Side-chain changes in a minibinder against a Bacteroidales thioredoxin

A tryptophan lying just before the target's two cysteines was the landmark of this site on a thioredoxin from Bacteroidales. The site also included several arginines and a hydrophobic patch beside a strand. All structures were modeled, so every outcome and effect on binding should be read as a prediction, not a measurement.

Target: MKLLKPIISLLFILLTSSMSAQLKINKQDFLKKVWNFETHKNELVLNSDLPVILDFYADWCGPCRMLAPELEALQREYNGRILIYKVNVDEERELAAIFNARSLPTIFFLPTEGSPTYMMGYRTRAELKQIVDNVLLSKPRIQQ

Starting binder, 81 residues: QNNELYKLDFDKNARSEEQLDGLYAAQRILNRMFENPDDLEFLEEQLKLFKKVAKKYADDPEIQEHYEQAKEIVKEARERQ

A model of the two together, with the target as the first chain:
């Protein structure tokens, strides 16, 4: 029992750190978790069971810094229903080129069903929530 | 400002890494100018840097549009002096 407590505490810290981090993603993780564009070059095939949001940003981008807390709040509200990854365009030039993230921030919405969409510029959490509800989590609608 | 969602089309949206480097350089300069709208000496310096970017990427209409915006920022700051 005494030896088990330290092991459980260490494992809990590792699990909570991994689950609580909304992560910068590099190419290698992107290929595994989001889309292997090396094997599916002409069609986005989502490797995630959950819808994915990609936030393309740079550290020098003022509006990107304003957006970050809005996305953090969004992730907390939708925990377990969506995944949010951050892509630093200065570090991940190939990902930025593939997605043509020509204006920062650019936010991509990757549904599990249906076509990917994107938007450019700052948005509030309320605006992002409407997109998540209507584009990522909604059932198909007749007019759509 | 663009508030609409766009469909992702990889065939029409692709850019090279070099083309994006130019766009990011232009946006980085504009961000500095927007953060310092009344510092004319700084704005003039930034416009000189932007002119080099605009010359290097003369065939990119989005960079040229950003350069016109930068010139307007400086023009307005000169008028406020």
């Amino acid at each position: 029992m005494k030896l088990l407590k330290p092991i459980i505490s260490l494992l809990f810290i590792l699990l909570t750190s991994s689950m609580s981090a909304q992560l910068k993603i590099n190419k290698q993780d992107f290929l595994k978790k989001v889309w292997n564009f090396e094997t599916h070059k002409n069609e986005l095939v989502l490797n995630s069971d959950l819808p994915v949001i990609l936030d393309f940003y740079a550290d020098w981008c003022g509006p990107c810094r304003m957006l970050a807390p809005e996305l953090e709040a969004l992730q907390r509200e939708y925990n377990g229903r969506i995944l949010i990854y951050k892509v630093n365009v200065d570090e991940e030039r190939e990902l930025a080129a593939i997605f043509n993230a020509r204006s920062l921030p650019t936010i991509f919405f990757l549904p599990t069903e249906g076509s990917p969409t994107y938007m450019m510029g700052y948005r509030t959490r309320a605006e992002l929530k409407q997109i998540v509800d209507n584009v990522l989590l909604s059932k198909p609608r007749i007019q759509q | 400002q663009n508030n609409e969602l766009y469909k992702l089309d990889f065939d029409k949206n692709a850019r090279s890494e070099e083309q994006l480097d130019g766009l990011y350089a232009a946006q980085r300069i504009l961000n500095r100018m927007f953060e310092n709208p009344d510092d004319l000496e700084f704005l003039e310096e930034q416009l000189k840097l932007f002119k080099k970017v605009a010359k290097k990427y003369a065939d990119d209409p989005e960079i040229q549009e950003h350069y016109e915006q930068a010139k307007e920022i400086v023009k307005e700051a000169r008028e406020r002096q």

The binder laid its first helix against that tryptophan, W60, and its N-terminal loop along the target strand around Y118. Each mutant carried two binder changes and was compared with the working design, the best one up to that point.

(1) F to I at position 10 with Y to W at position 24 ranked far worse. Binder F10 had rested against target W35, L44, I98 and F99, while binder Y24 had met target W60, V89 and L104 and hydrogen-bonded to the A101 backbone. The mutant could not be placed reliably, and either altered shape may have been responsible.

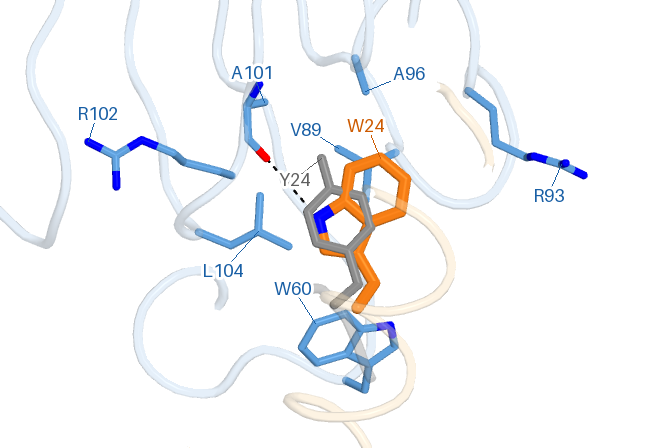
Y to W at position 24, with the old side chain gray, the new one orange and target residues, including W60, V89 and A101, blue. Here and below, any dashes link polar atoms that lie close in one sampled model; only those that persist from model to model count as bonds in the text.

(2) L to F at position 20 and E to K at position 62 gave a poorer predicted binder. The larger F20 traded target A96 for R93, N100 and A101. Salt bridges from binder E62 to target R102 and from binder E17 to target R93 disappeared, which may explain the decline.

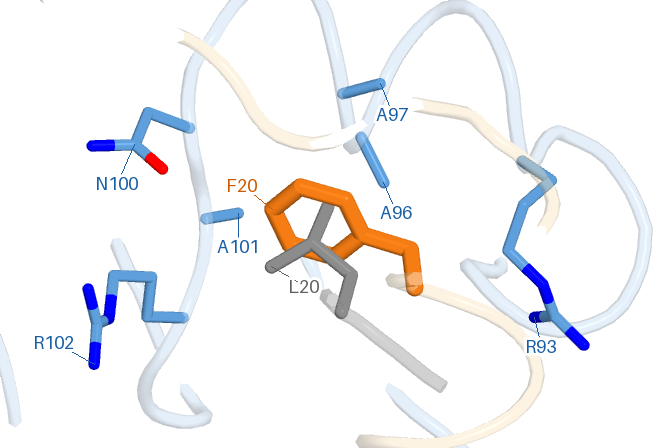
L to F at position 20, near target R93, A96, A97 and R102.

(3) With F to W at position 10 and E to D at position 18, the mutant ranked worse. Tryptophan kept the same hydrophobic neighbors as phenylalanine, and position 18 lost only a marginal contact with target R93. The contacts offered no clear explanation.

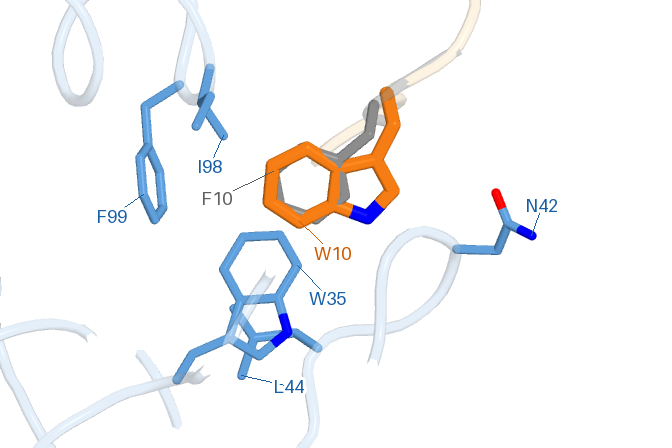
F to W at position 10, among target W35, L44, I98 and F99.

(4) Y to V at position 24 plus R to W at position 28 made a far poorer predicted binder. Both original side chains had leaned on target W60, and no dependable complex emerged without them. Valine lacks tyrosine's reach and hydroxyl, a plausible cost, though the effect at position 28 could not be separated.

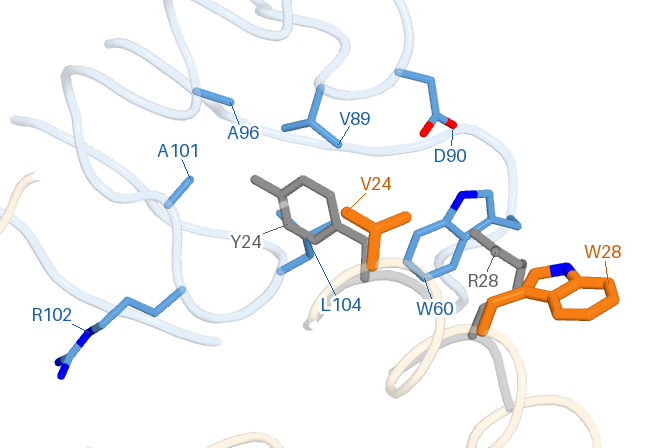
Y to V at position 24 and R to W at position 28, near target W60, V89 and D90.

(5) Pairing L to F at position 20 with Q to N at position 27 ranked far worse. The binder's placement became uncertain. Since F20 had been less damaging in mutant 2, suspicion fell on asparagine, perhaps too short to keep glutamine's contact with target W60 and its hydrogen bond to the R102 backbone.

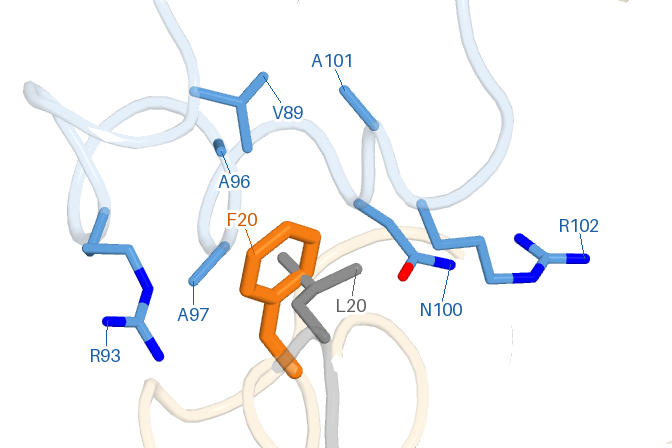
L to F at position 20, beside target A96, A97, A101 and R102.

(6) N to L at position 31 and Q to K at position 64 ranked better, and both entered the working design. Binder N31 had only grazed target residues W60 to P63, whereas leucine settled against W60. This nonpolar contact may have outweighed the lost salt bridge between binder E35 and target R65. Position 64 had no lasting contact, but a contribution was not excluded.

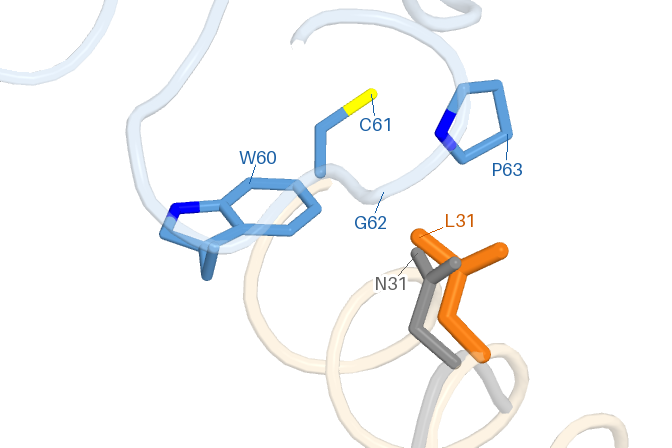
N to L at position 31, next to target W60, C61, G62 and P63.

(7) Y to K at position 6 with L to E at position 8 yielded a much poorer predicted binder. The original residues had formed backbone hydrogen bonds with target Y118 and P116, and the leucine had covered target F99 and F108. Both replacements disengaged and the binder shifted, its N3 now pairing with target Y118. Charged side chains probably suited this nonpolar surface badly.

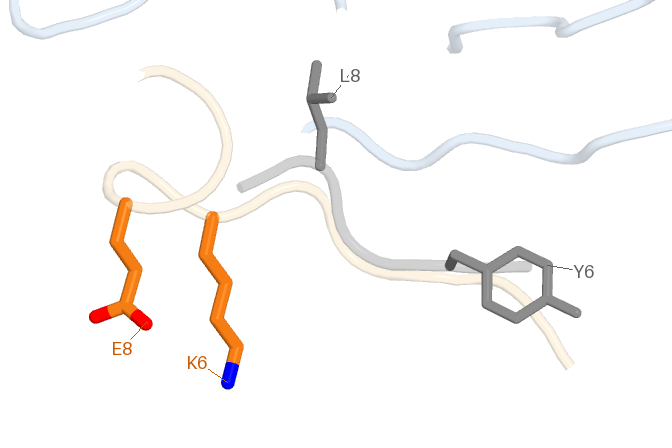
Y to K at position 6 and L to E at position 8, with the old binder overlaid on the new pose.

(8) After E to R at position 17 and Q to E at position 27, the mutant ranked far worse. No trustworthy arrangement was found. Binder E17 had formed a salt bridge with target R93, which arginine would be expected to repel. Glutamate at 27 also lacked the amide that had probably donated a hydrogen bond to the target backbone.

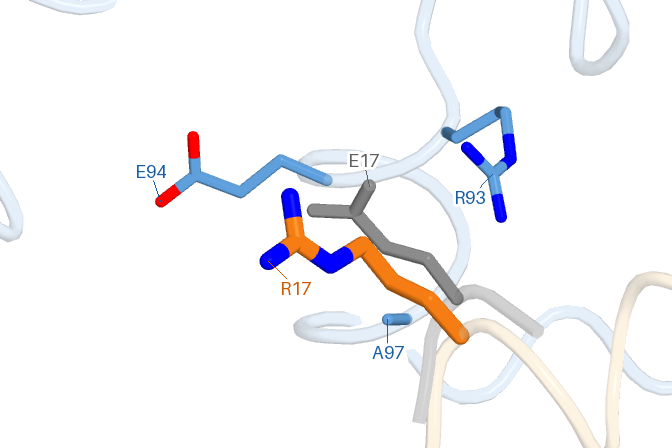
E to R at position 17, near target R93, E94 and A97.

(9) R to Q at position 15 and D to W at position 21 ranked worse. Binder Q15 hydrogen-bonded to target R102, and binder W21 lay against target D90 and R93. However, R93 lost its salt bridges to binder positions 17 and 21, and new ones elsewhere apparently did not compensate.

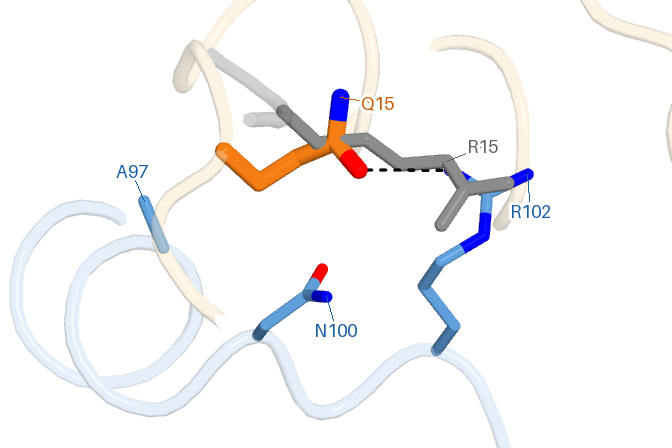
R to Q at position 15, beside target A97, N100 and R102.

(10) The mutant with E to Y at position 17 and R to F at position 28 was a far poorer predicted binder. Its position on the target was unresolved. Tyrosine could not replace the charge that had paired with target R93, and phenylalanine may have fitted target W60 less well than the flexible arginine.

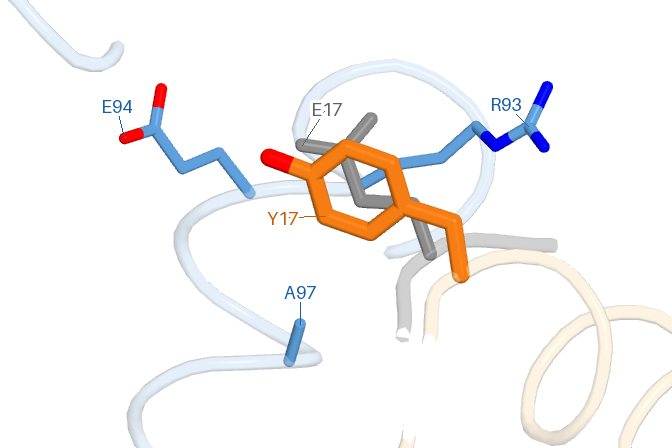
E to Y at position 17, near target R93, E94 and A97.

(11) K to Y at position 7, together with N to L at position 13, ranked worse. Tyrosine rested on target S115 and T117, where lysine had made only glancing contacts nearby. Position 13 went from lying against target N100 to bonding with it through the backbone. These contacts did not account for the drop.

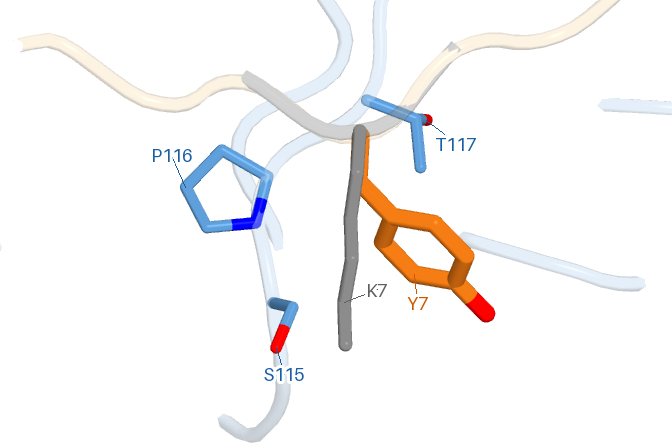
K to Y at position 7, alongside target S115, P116 and T117.

(12) S to L at position 16 and Q to K at position 27 produced a much poorer predicted binder. Position 16 still only brushed target A97. Lysine stayed on target W60 but lost the hydrogen bond to the R102 backbone, and the binder shifted, loosening its L8 from target P116 and Y118. Position 27 seemed the likelier cause.

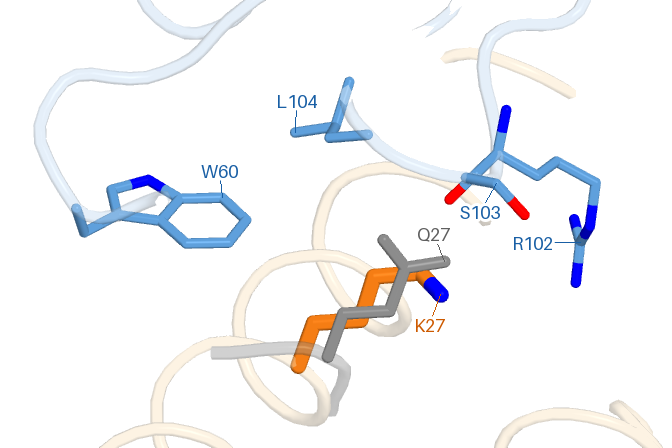
Q to K at position 27, among target W60, R102, S103 and L104.

(13) L to D at position 31 with I to M at position 63 gave a better predicted binder, which became the working design. Aspartate exchanged leucine's contact with target W60 for a hydrogen bond to the G62 backbone. That glycine began a helix, where free backbone amides often welcome a carboxylate. Binder Q27 also moved its hydrogen bond from target R102 to L104. Position 63 stayed off the interface, so D31 was the more plausible contributor.

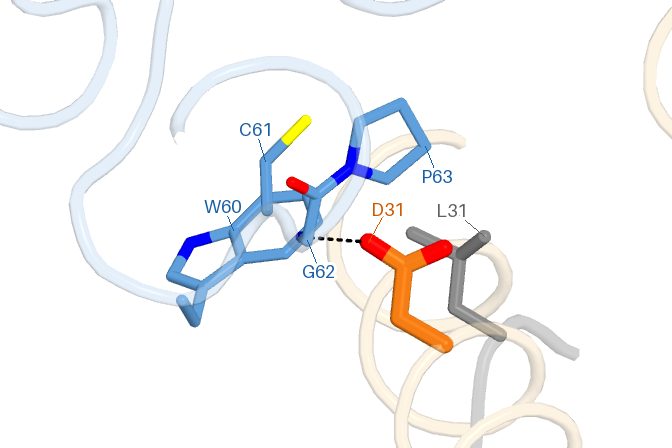
L to D at position 31, next to target W60, C61, G62 and P63.

(14) E to W at position 18 and L to S at position 20 ranked far worse. The complex could not be modeled with confidence. Binder L20 had covered target A96, A97 and R102, which a small polar serine would probably do poorly, although new bulk near target R93 from position 18 may also have interfered.

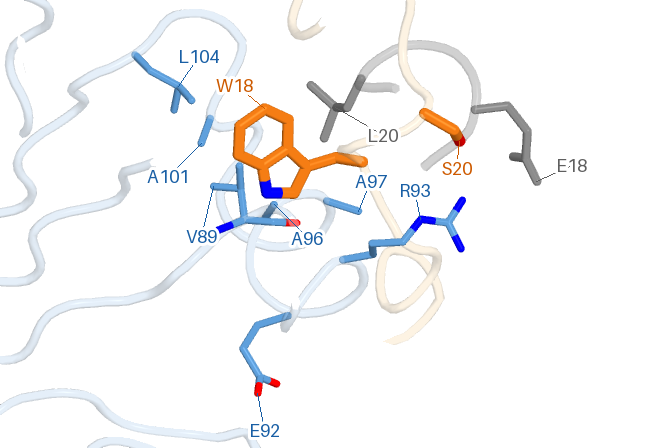
E to W at position 18 and L to S at position 20, overlaid on the earlier design's pose near target R93, A96 and A97.

(15) L to M at position 5 plus F to M at position 10 ranked about the same and was not kept. Binder M5 added target M119 to its neighbors F109 and I131. Binder M10 retained target W35 but left L44, I98 and F99 for N42 and E43. The changes may have been neutral or may have offset each other.

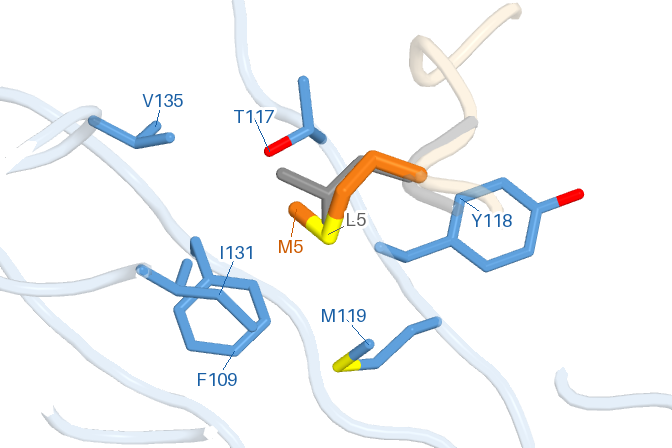
L to M at position 5, near target F109, M119 and I131.

(16) With E to K at position 17 and L to Q at position 23, the design was a far poorer predicted binder. Glutamine still lay against target R102, as leucine had. Lysine remained beside target R93, but a like charge now replaced the salt bridge, the more evident explanation.

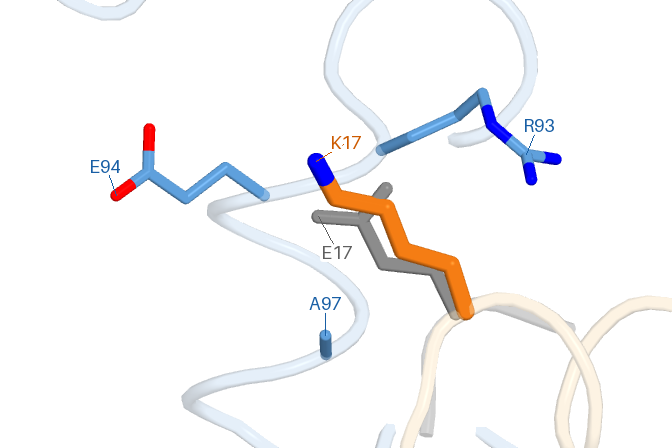
E to K at position 17, near target R93, E94 and A97.

(17) N to F at position 13 and L to Y at position 23 ranked worse. Tyrosine kept the contact with target R102, and position 13, formerly just skimming target N100, reached I98, F99 and F108. Meanwhile binder L8 lost target F99 and binder F10 lost target I98, suggesting that the new ring competed for an occupied patch.

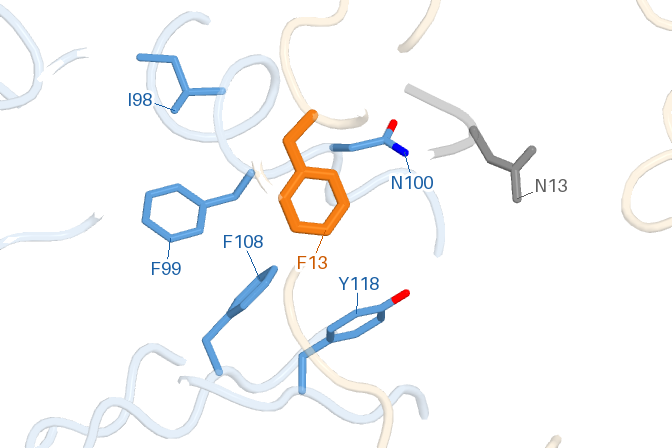
N to F at position 13, near target I98, F99 and F108, with the old binder overlaid on the new pose.

(18) L to I at position 5 with A to K at position 14 ranked better, and both changes were kept. Isoleucine held on to target I131 and exchanged F109 for T117, while position 14 gave up a faint contact with target N100. A beta-branched residue may have suited the stretch beside the target strand, but the contacts did not settle the cause.

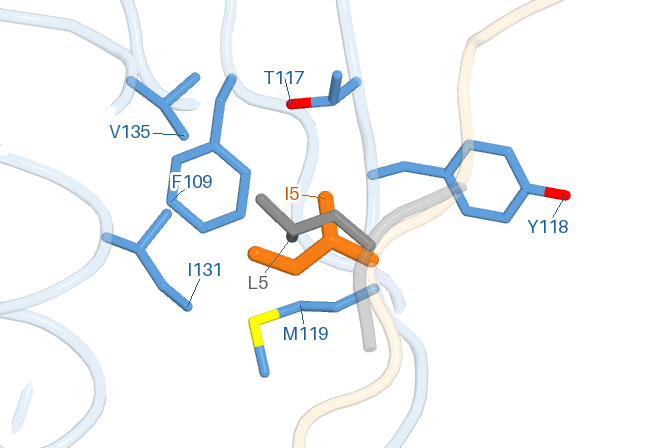
L to I at position 5, near target F109, T117 and I131.

Mutant 18 was the best design overall. It ranked far better than the start, with a confidently predicted interface, and differed from it by carrying I5, K14, D31, M63 and K64.

Final binder: QNNEIYKLDFDKNKRSEEQLDGLYAAQRILDRMFENPDDLEFLEEQLKLFKKVAKKYADDPEMKEHYEQAKEIVKEARERQ

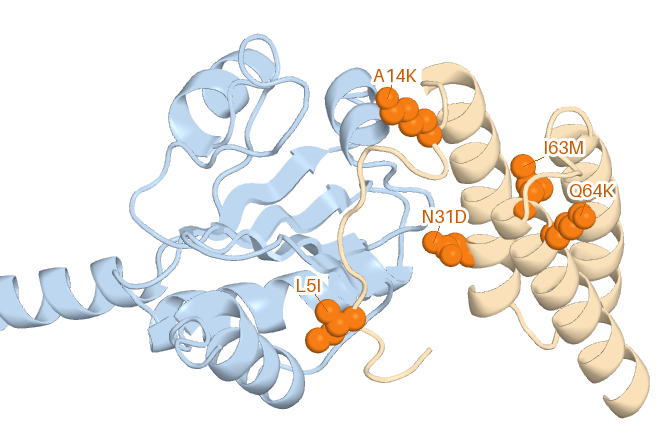
The final complex, with the target pale blue, the binder pale orange and side chains that differ from the start as orange spheres.

Although changes always came in pairs, the predictions favored a consistent pattern. In the binder's loop, this meant hydrophobic residues: I5 against target T117 and I131, Y6 and L8 pairing their backbones with target Y118 and P116, and F10 on the target patch around W35 and F99. In the first helix, it meant acidic E17 and D21 facing target R93, a medium-sized nonpolar L20 over target A96 and A97, and Y24, Q27 and R28 around target W60. Hydrogen bonds to the target backbone from binder Y24, Q27 and D31 completed that face, while binder E35 and E62 paired with target R65 and R102.

The predictions disfavored mutants that put charges at binder positions 6 and 8, removed the acid at 17, or replaced Y24 or Q27. Every mutant that introduced a new aromatic side chain also ranked worse, even when it gained contacts, so matched size, charge and hydrogen bonding appeared preferable to added bulk.